# A nanobody against inositol-phosphate phosphatase, edit by edit

The target is an inositol-phosphate phosphatase from Euteleostomi, and the binder is a nanobody. Both are numbered sequentially along the chains shown here, not by an antibody scheme.

Target sequence: MDMVQLEEEGIGYRDLSKALVLTEIGPKRDPATLKLFLSNMERLLHAKAHGVRVIGSSTLALCHLASGAADAYYQFGLHCWDLAAATVIIREAGGIVMDTSGGPLDLMSCRVVAAGTREMATLIARALQTINYGRDDEK

Starting nanobody, the first parent sequence: QVQLVESGGGLVQPGGSLRLSCAASRSTYDFFAFGWYRQAPGKERESVASHIIGTPSEYADSVKGRFTISRDNAKNTVYLQMNSLKPEDTAVYYCTTLRPGSPRPSWGQGTQVTVSS

Here is the predicted structure of the unmutated complex.
Amino acid sequence: MDMVQLEEEGIGYRDLSKALVLTEIGPKRDPATLKLFLSNMERLLHAKAHGVRVIGSSTLALCHLASGAADAYYQFGLHCWDLAAATVIIREAGGIVMDTSGGPLDLMSCRVVAAGTREMATLIARALQTINYGRDDEK
Amino acid sequence: QVQLVESGGGLVQPGGSLRLSCAASRSTYDFFAFGWYRQAPGKERESVASHIIGTPSEYADSVKGRFTISRDNAKNTVYLQMNSLKPEDTAVYYCTTLRPGSPRPSWGQGTQVTVSS
């Protein structure tokens, strides 16, 4: 069922509503990983994001989200320490942090979605393909 | 560096309760985050419960409402209260922590929980 059909039926389907989404490229640069990274940007744009920006600093990106200067953040390849710090920053600002699957946060997963609302975080999570960086508990 | 030692595991019947303890070699006041993971034979390790200071605790869907994570700083101990235990909860349970300035989580050795009639 597509978004046009849902709206015609009055179901109230939501896209990203011109959200500004922040992310970082992560440490793996092999062609397959870069293809997934670029595909995720395309998927978010098809879902009507205003844009997907890479600032070059996860800390600055999270500050932008916390201040309301951006609407969402996601990252793959974020290790447990940085993931825990990101969680504190966003939750103290009243935001939502979850796994990219849409489930509860997993500190060892090396992946995260954050947004100002659960609805936005869930929409981002549904749009993303997982980029596998492994887990912090596998060594 | 902090050492973690889990205890309180054992054999319990379905529907029973256990409380796991994770004794830390240093003050738990400094723990930025702490959690419990479990690994059943032939399965990947999975998150069970976690707490990041200043935020609500998180639980796996399979244990939500049955398990509770907590910390007692006077005893330098993290706990996992496990109620209404099911056979699928059978696993080795591991405690983990993150401290400020540490790039790696600390882990305990694990404690076996077996739920069987």

Nothing in this talk was measured: the structures are computed, and each edit's effect was inferred from how well a structure prediction model scored the resulting interface.

## Round 1: E58Q and R99K

The first round carried two edits, E58Q in CDR2 and R99K in CDR3. Together they ranked worse, so the parent sequence stayed. In the parent, the binder's Glu58 formed a salt bridge with the target's Arg91, which sits on a helix, while Arg99 had no steady partner. With both edits in place, the model no longer settled on a dependable placement. Gln is neutral and cannot form a salt bridge, which probably contributed, but this pair doesn't separate the two edits.

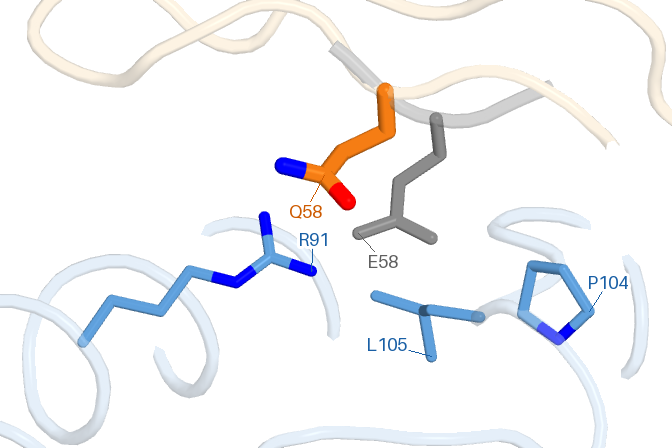
E58Q, with the parent side chain in gray, the new one in orange and the target's Arg91, Pro104 and Leu105 in blue. Each close-up shows one of several predicted models, with close polar atoms joined by dashes; the text follows the consensus of the predictions, so the two can differ.

## Round 2: S102G

Next came a single edit in CDR3, S102G, and it is expected to reduce affinity. The parent sequence was kept. Ser102 had made only marginal contact with the target's Trp81, and the variant gave no reliable pose to compare. So little was touching here that the contacts don't explain the drop. One possibility is that Gly, having no side chain, left the loop more flexible.

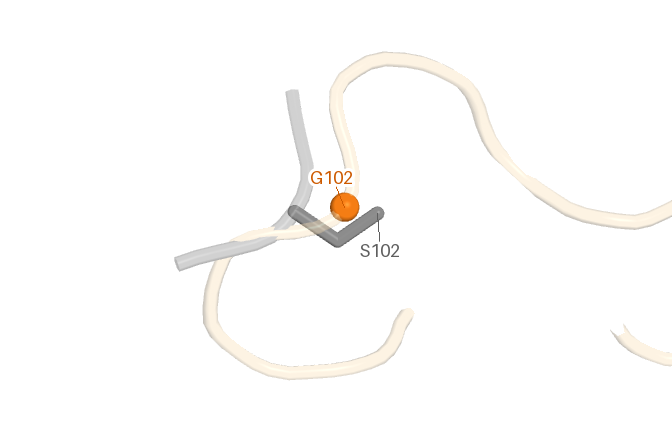
S102G, a position with no target residue close enough to be drawn.

## Round 3: F32D

This round moved to CDR1 with F32D, which ranked worse and was not carried forward. In the parent, the aromatic ring of Phe32 lay against the target's Ala84, Ala85 and Val88, a greasy stretch of helix. Asp replaced that ring with a small, negatively charged group, and the predicted placement lost its confidence. The likely reason is that a charge is poorly suited to a nonpolar surface.

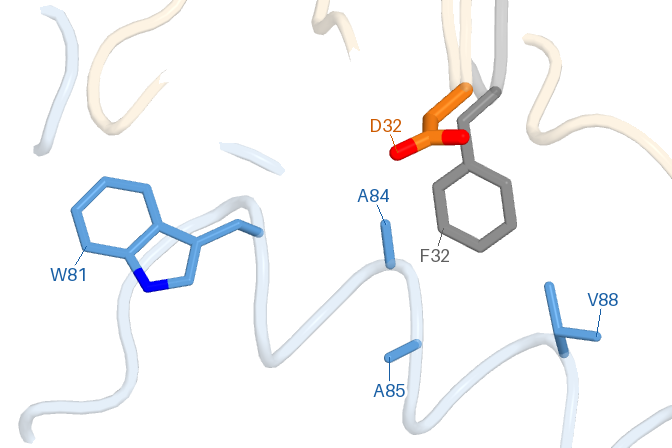
F32D, near the target's Trp81, Ala84, Ala85 and Val88.

## Round 4: P105W

P105W, late in CDR3, also ranked worse, and the parent sequence held. Pro105 had nestled against the target's Cys80 and Met108. Trp is nonpolar enough for such neighbors but far larger than Pro, and the model could not place the variant with confidence. The inference is one of size: there may be no room here for a big ring system.

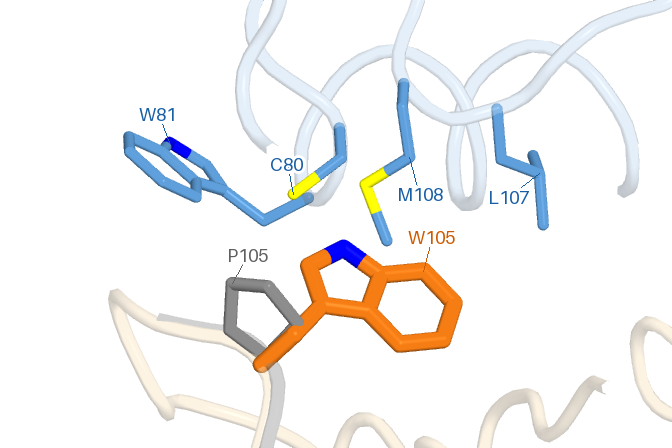
P105W, near the target's Cys80, Trp81, Leu107 and Met108.

## Round 5: S50A

At the start of CDR2, S50A swapped one small side chain for another and removed a hydroxyl group. Even so, it is predicted to weaken binding, and the parent sequence remained in place. Ser50 had no steady contact with the target, and the variant had no trustworthy pose. The contacts leave this result unexplained.

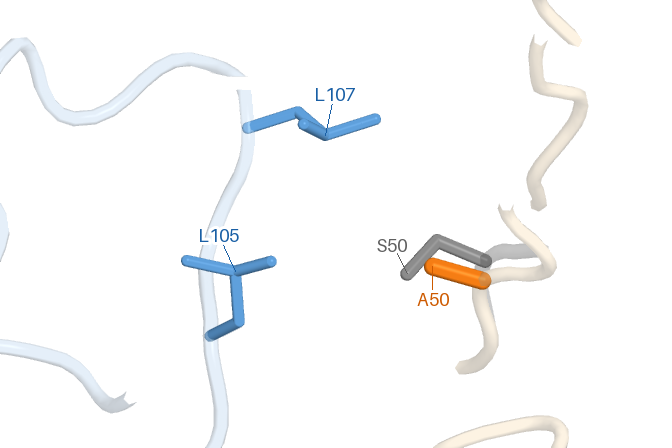
S50A, near the target's Leu105 and Leu107.

## Round 6: P100F

P100F, in the middle of CDR3, ranked better and became the new parent sequence. Yet neither Pro100 before the edit nor Phe100 after it held a steady contact with the target. The improvement therefore can't be traced to a new contact. An indirect effect on the loop is conceivable, but the model's contacts don't show one.

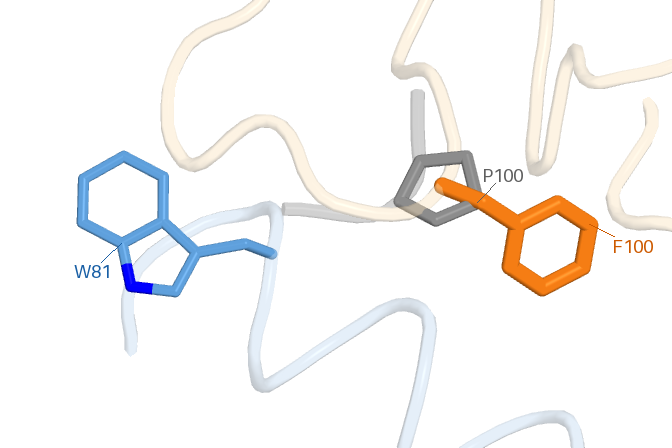
P100F, near the target's Trp81.

## Round 7: P103W

With Phe100 now in the parent, the next edit was P103W, and it ranked far worse. The parent sequence was unchanged. Pro103 had only grazed the target's Trp81. One might have hoped for two aromatic side chains to pair up, but the model found no confident placement at all. Perhaps a side chain as large and rigid as Trp could not be accommodated in this part of the loop.

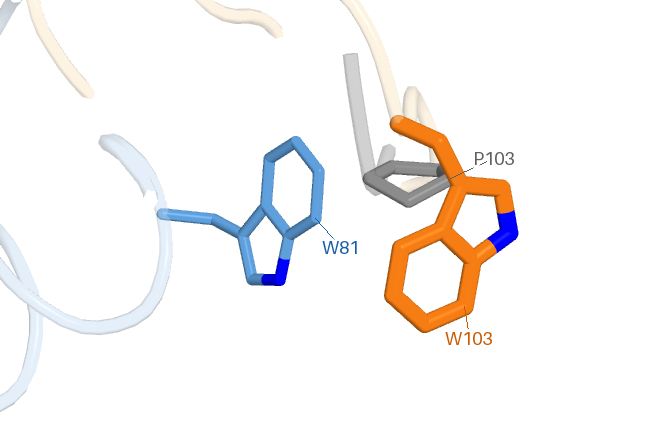
P103W, near the target's Trp81.

## Round 8: E58D

Position 58 came back with E58D, which kept the negative charge but shortened the side chain. It ranked far better and was carried forward. Glu58 had paired with the target's Arg91 and hydrogen-bonded to the backbone of Leu105. Asp58 kept the salt bridge, and in place of that hydrogen bond it lay against Leu105.

Elsewhere, the binder's Thr55 gained contact with the target's Val88, and Thr96 with Met108. A plausible reading is that the shorter acid kept the essential charge pairing while letting its surroundings fit more closely.

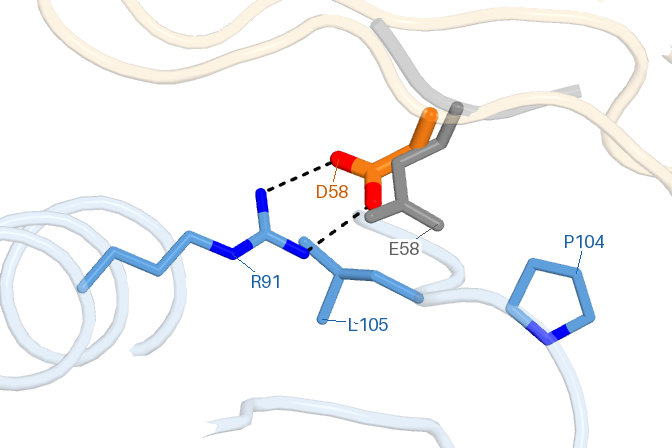
E58D, near the target's Arg91, Pro104 and Leu105.

## Round 9: G54L

G54L put a sizable nonpolar side chain where CDR2 had none. It ranked about the same as the parent sequence, which was retained. Gly54 had just reached the target's Glu92, and Leu54 did little more, brushing Val88 and Glu92. With such faint contact on either side of the edit, a near-neutral result is unsurprising.

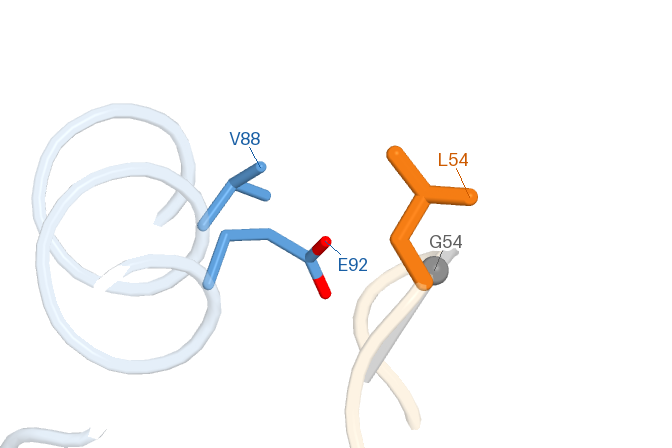
G54L, near the target's Val88 and Glu92.

## Round 10: P105G

Position 105 had already been tried with a much larger residue; P105G went the other way. This one ranked far worse, and the parent sequence stayed as it was. Pro105 was still resting on the target's Cys80 and Met108. Gly has no side chain to fill that space, and the predicted pose was no longer dependable. Taken with the Trp result, this suggests a spot that wants something nonpolar and compact, neither bulky nor bare.

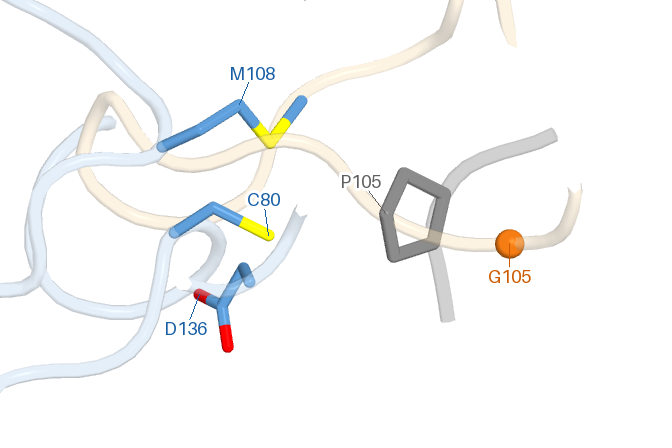
P105G, laid onto the earlier design's pose, near the target's Cys80, Met108 and Asp136.

## Round 11: I52V

In CDR2, I52V trimmed a nonpolar side chain only slightly, and the ranking hardly moved. The edit was not carried forward. Ile52 had sat against the target's Ala84 and Thr87; Val52 kept Thr87, gave up Ala84 and picked up Leu107. Two neighboring contacts also disappeared, Thr55 with Val88 and Asp61 with Pro104. Ile and Val are similar in shape and polarity, which probably explains why the balance came out nearly even.

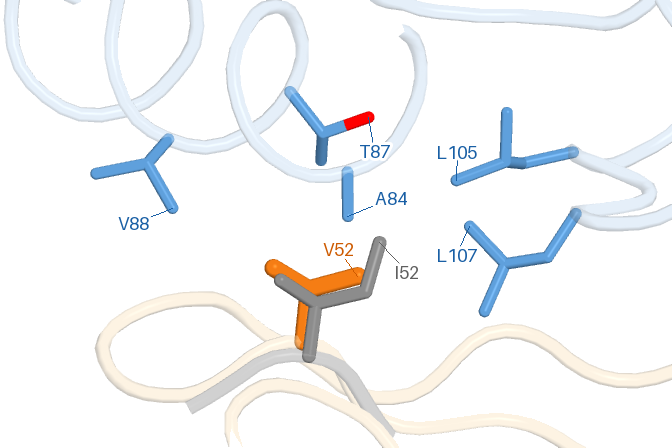
I52V, near the target's Ala84, Thr87, Val88, Leu105 and Leu107.

## Round 12: T55V and L98V

This round paired T55V in CDR2 with L98V in CDR3. The combination ranked far worse, leaving the parent sequence in place. Thr55 had touched the target's Val88 and Arg91, and Val55 kept only Val88. Leu98 had covered Cys80 and Trp81, and the shorter Val98 reached only Cys80.

Pro105 gained contact with Asp136, but Phe32 lost Val88, Asp58 lost Leu105 and Asp61 lost Pro104. The thinner contact fits the predicted loss, though the pairing hides which edit mattered more.

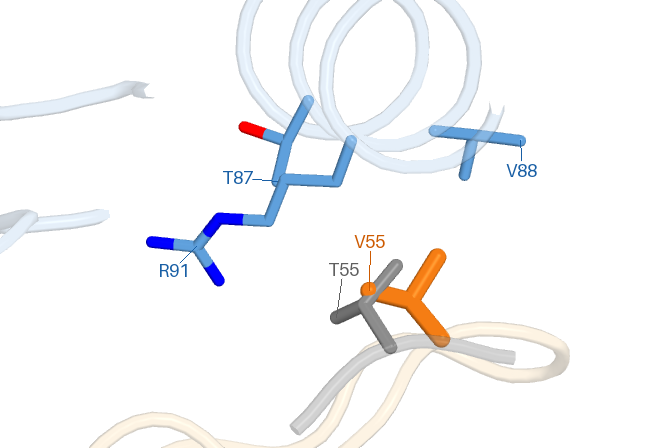
T55V, near the target's Thr87, Val88 and Arg91.

## Round 13: I52L and D58L

Two CDR2 edits came together here, I52L and D58L, and the pair is expected to reduce affinity sharply. The parent sequence was kept. Ile52 had rested on the target's Ala84 and Thr87, while Asp58 held its salt bridge with Arg91. No reliable pose survived. Leu58 has no charge to offer Arg91, a likely part of the problem, but Leu52 may have contributed too.

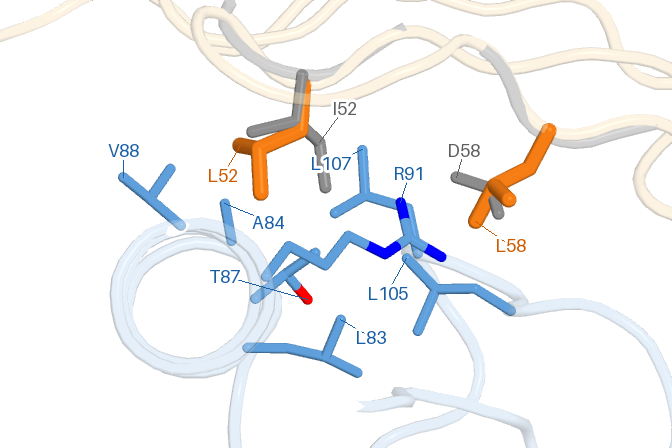
I52L and D58L, laid onto the earlier design's pose, near target residues including Ala84, Thr87, Arg91 and Leu105.

## Round 14: I52A and G54N

I52A and G54N were also tried as a pair. They ranked far worse, and the parent sequence was unchanged. Ala52 kept the target's Thr87 but lost Ala84, while Asn54 grazed Glu92 much as Gly54 had. Ser50 gained contact with Leu107, and Asp61 lost Pro104. The small Ala side chain probably left the surface less well filled, although Asn54 can't be ruled out as a cause.

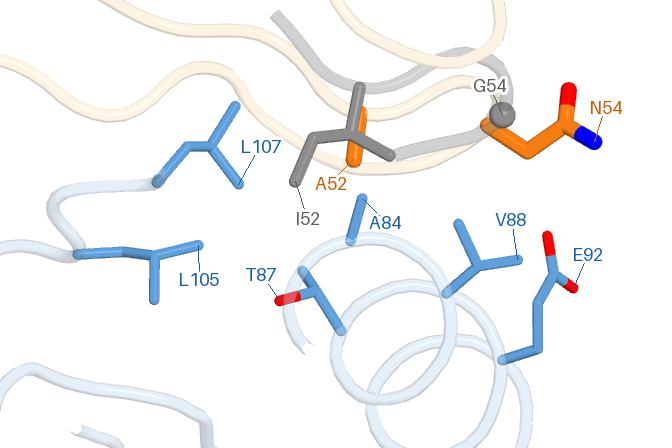
I52A and G54N, near target residues including Ala84, Thr87, Glu92 and Leu107.

## Round 15: T96F and P103R

Both edits of this round lay in CDR3: T96F and P103R. Together they ranked better and were carried forward. Thr96 had touched the target's Met108; the larger, aromatic Phe96 covered both Leu107 and Met108. At position 103, Arg held on to the contact with Trp81 that Pro had made. The added nonpolar contact from Phe96 is a reasonable explanation, but the share owed to each edit is unknown.

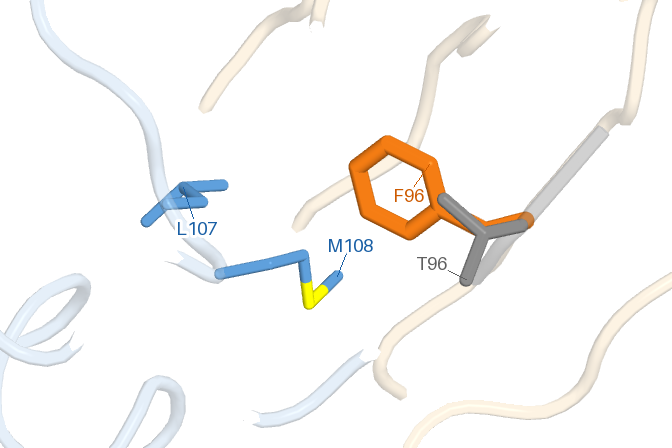
T96F, near the target's Leu107 and Met108.

## The final design

The last parent sequence was also the best overall. It carried P100F, E58D, T96F and P103R, and it ranked far better than the starting nanobody, with a confidently predicted interface.

Final nanobody: QVQLVESGGGLVQPGGSLRLSCAASRSTYDFFAFGWYRQAPGKERESVASHIIGTPSDYADSVKGRFTISRDNAKNTVYLQMNSLKPEDTAVYYCFTLRFGSRRPSWGQGTQVTVSS

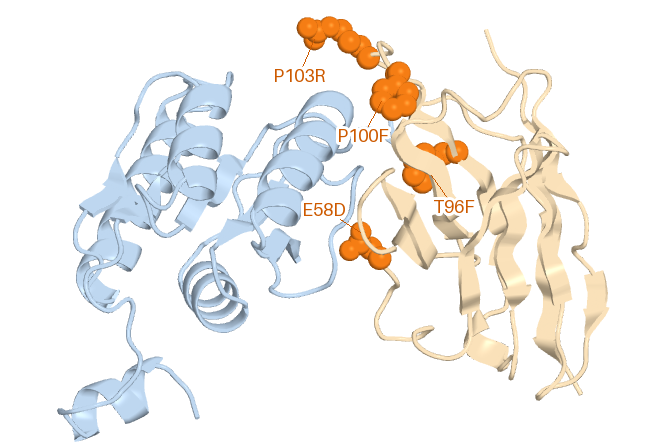
The whole final complex, with the target in pale blue, the binder in pale orange and the side chains that differ from the start as orange spheres.

## What this target wants from a binder

The predictions favor a nonpolar core with one well-placed negative charge. The charge belongs at position 58, facing the target's Arg91. Asp ranked far above Glu, and both neutral replacements, Gln and Leu, fell in rank, though each came with a second edit.

Around that charge, the model favors nonpolar side chains. Phe32 suits the helix surface of Ala84, Ala85 and Val88, where Asp did poorly. Position 52 accepted Ile or Val about equally; Ala and Leu appeared only in losing pairs, so they are doubtful rather than excluded. Leu98, against Cys80 and Trp81, and Thr55, near Val88 and Arg91, are best left alone until their Val edits are tested separately.

In CDR3, Pro105 looks hard to replace, since both Trp and Gly ranked lower. Phe96 is promising over Leu107 and Met108, and Arg103 was at least compatible with it, whereas Trp103 was strongly disfavored.

Contacts are not the whole story. Ser50 and Ser102 touched the target little or not at all, yet editing them lowered the rank, while P100F raised it without any steady contact. Position 54 seemed indifferent to Leu. The predictions favor keeping the charge at 58 and the nonpolar surface around it, and avoiding charge at 32, bulk at 105 and Trp at 103.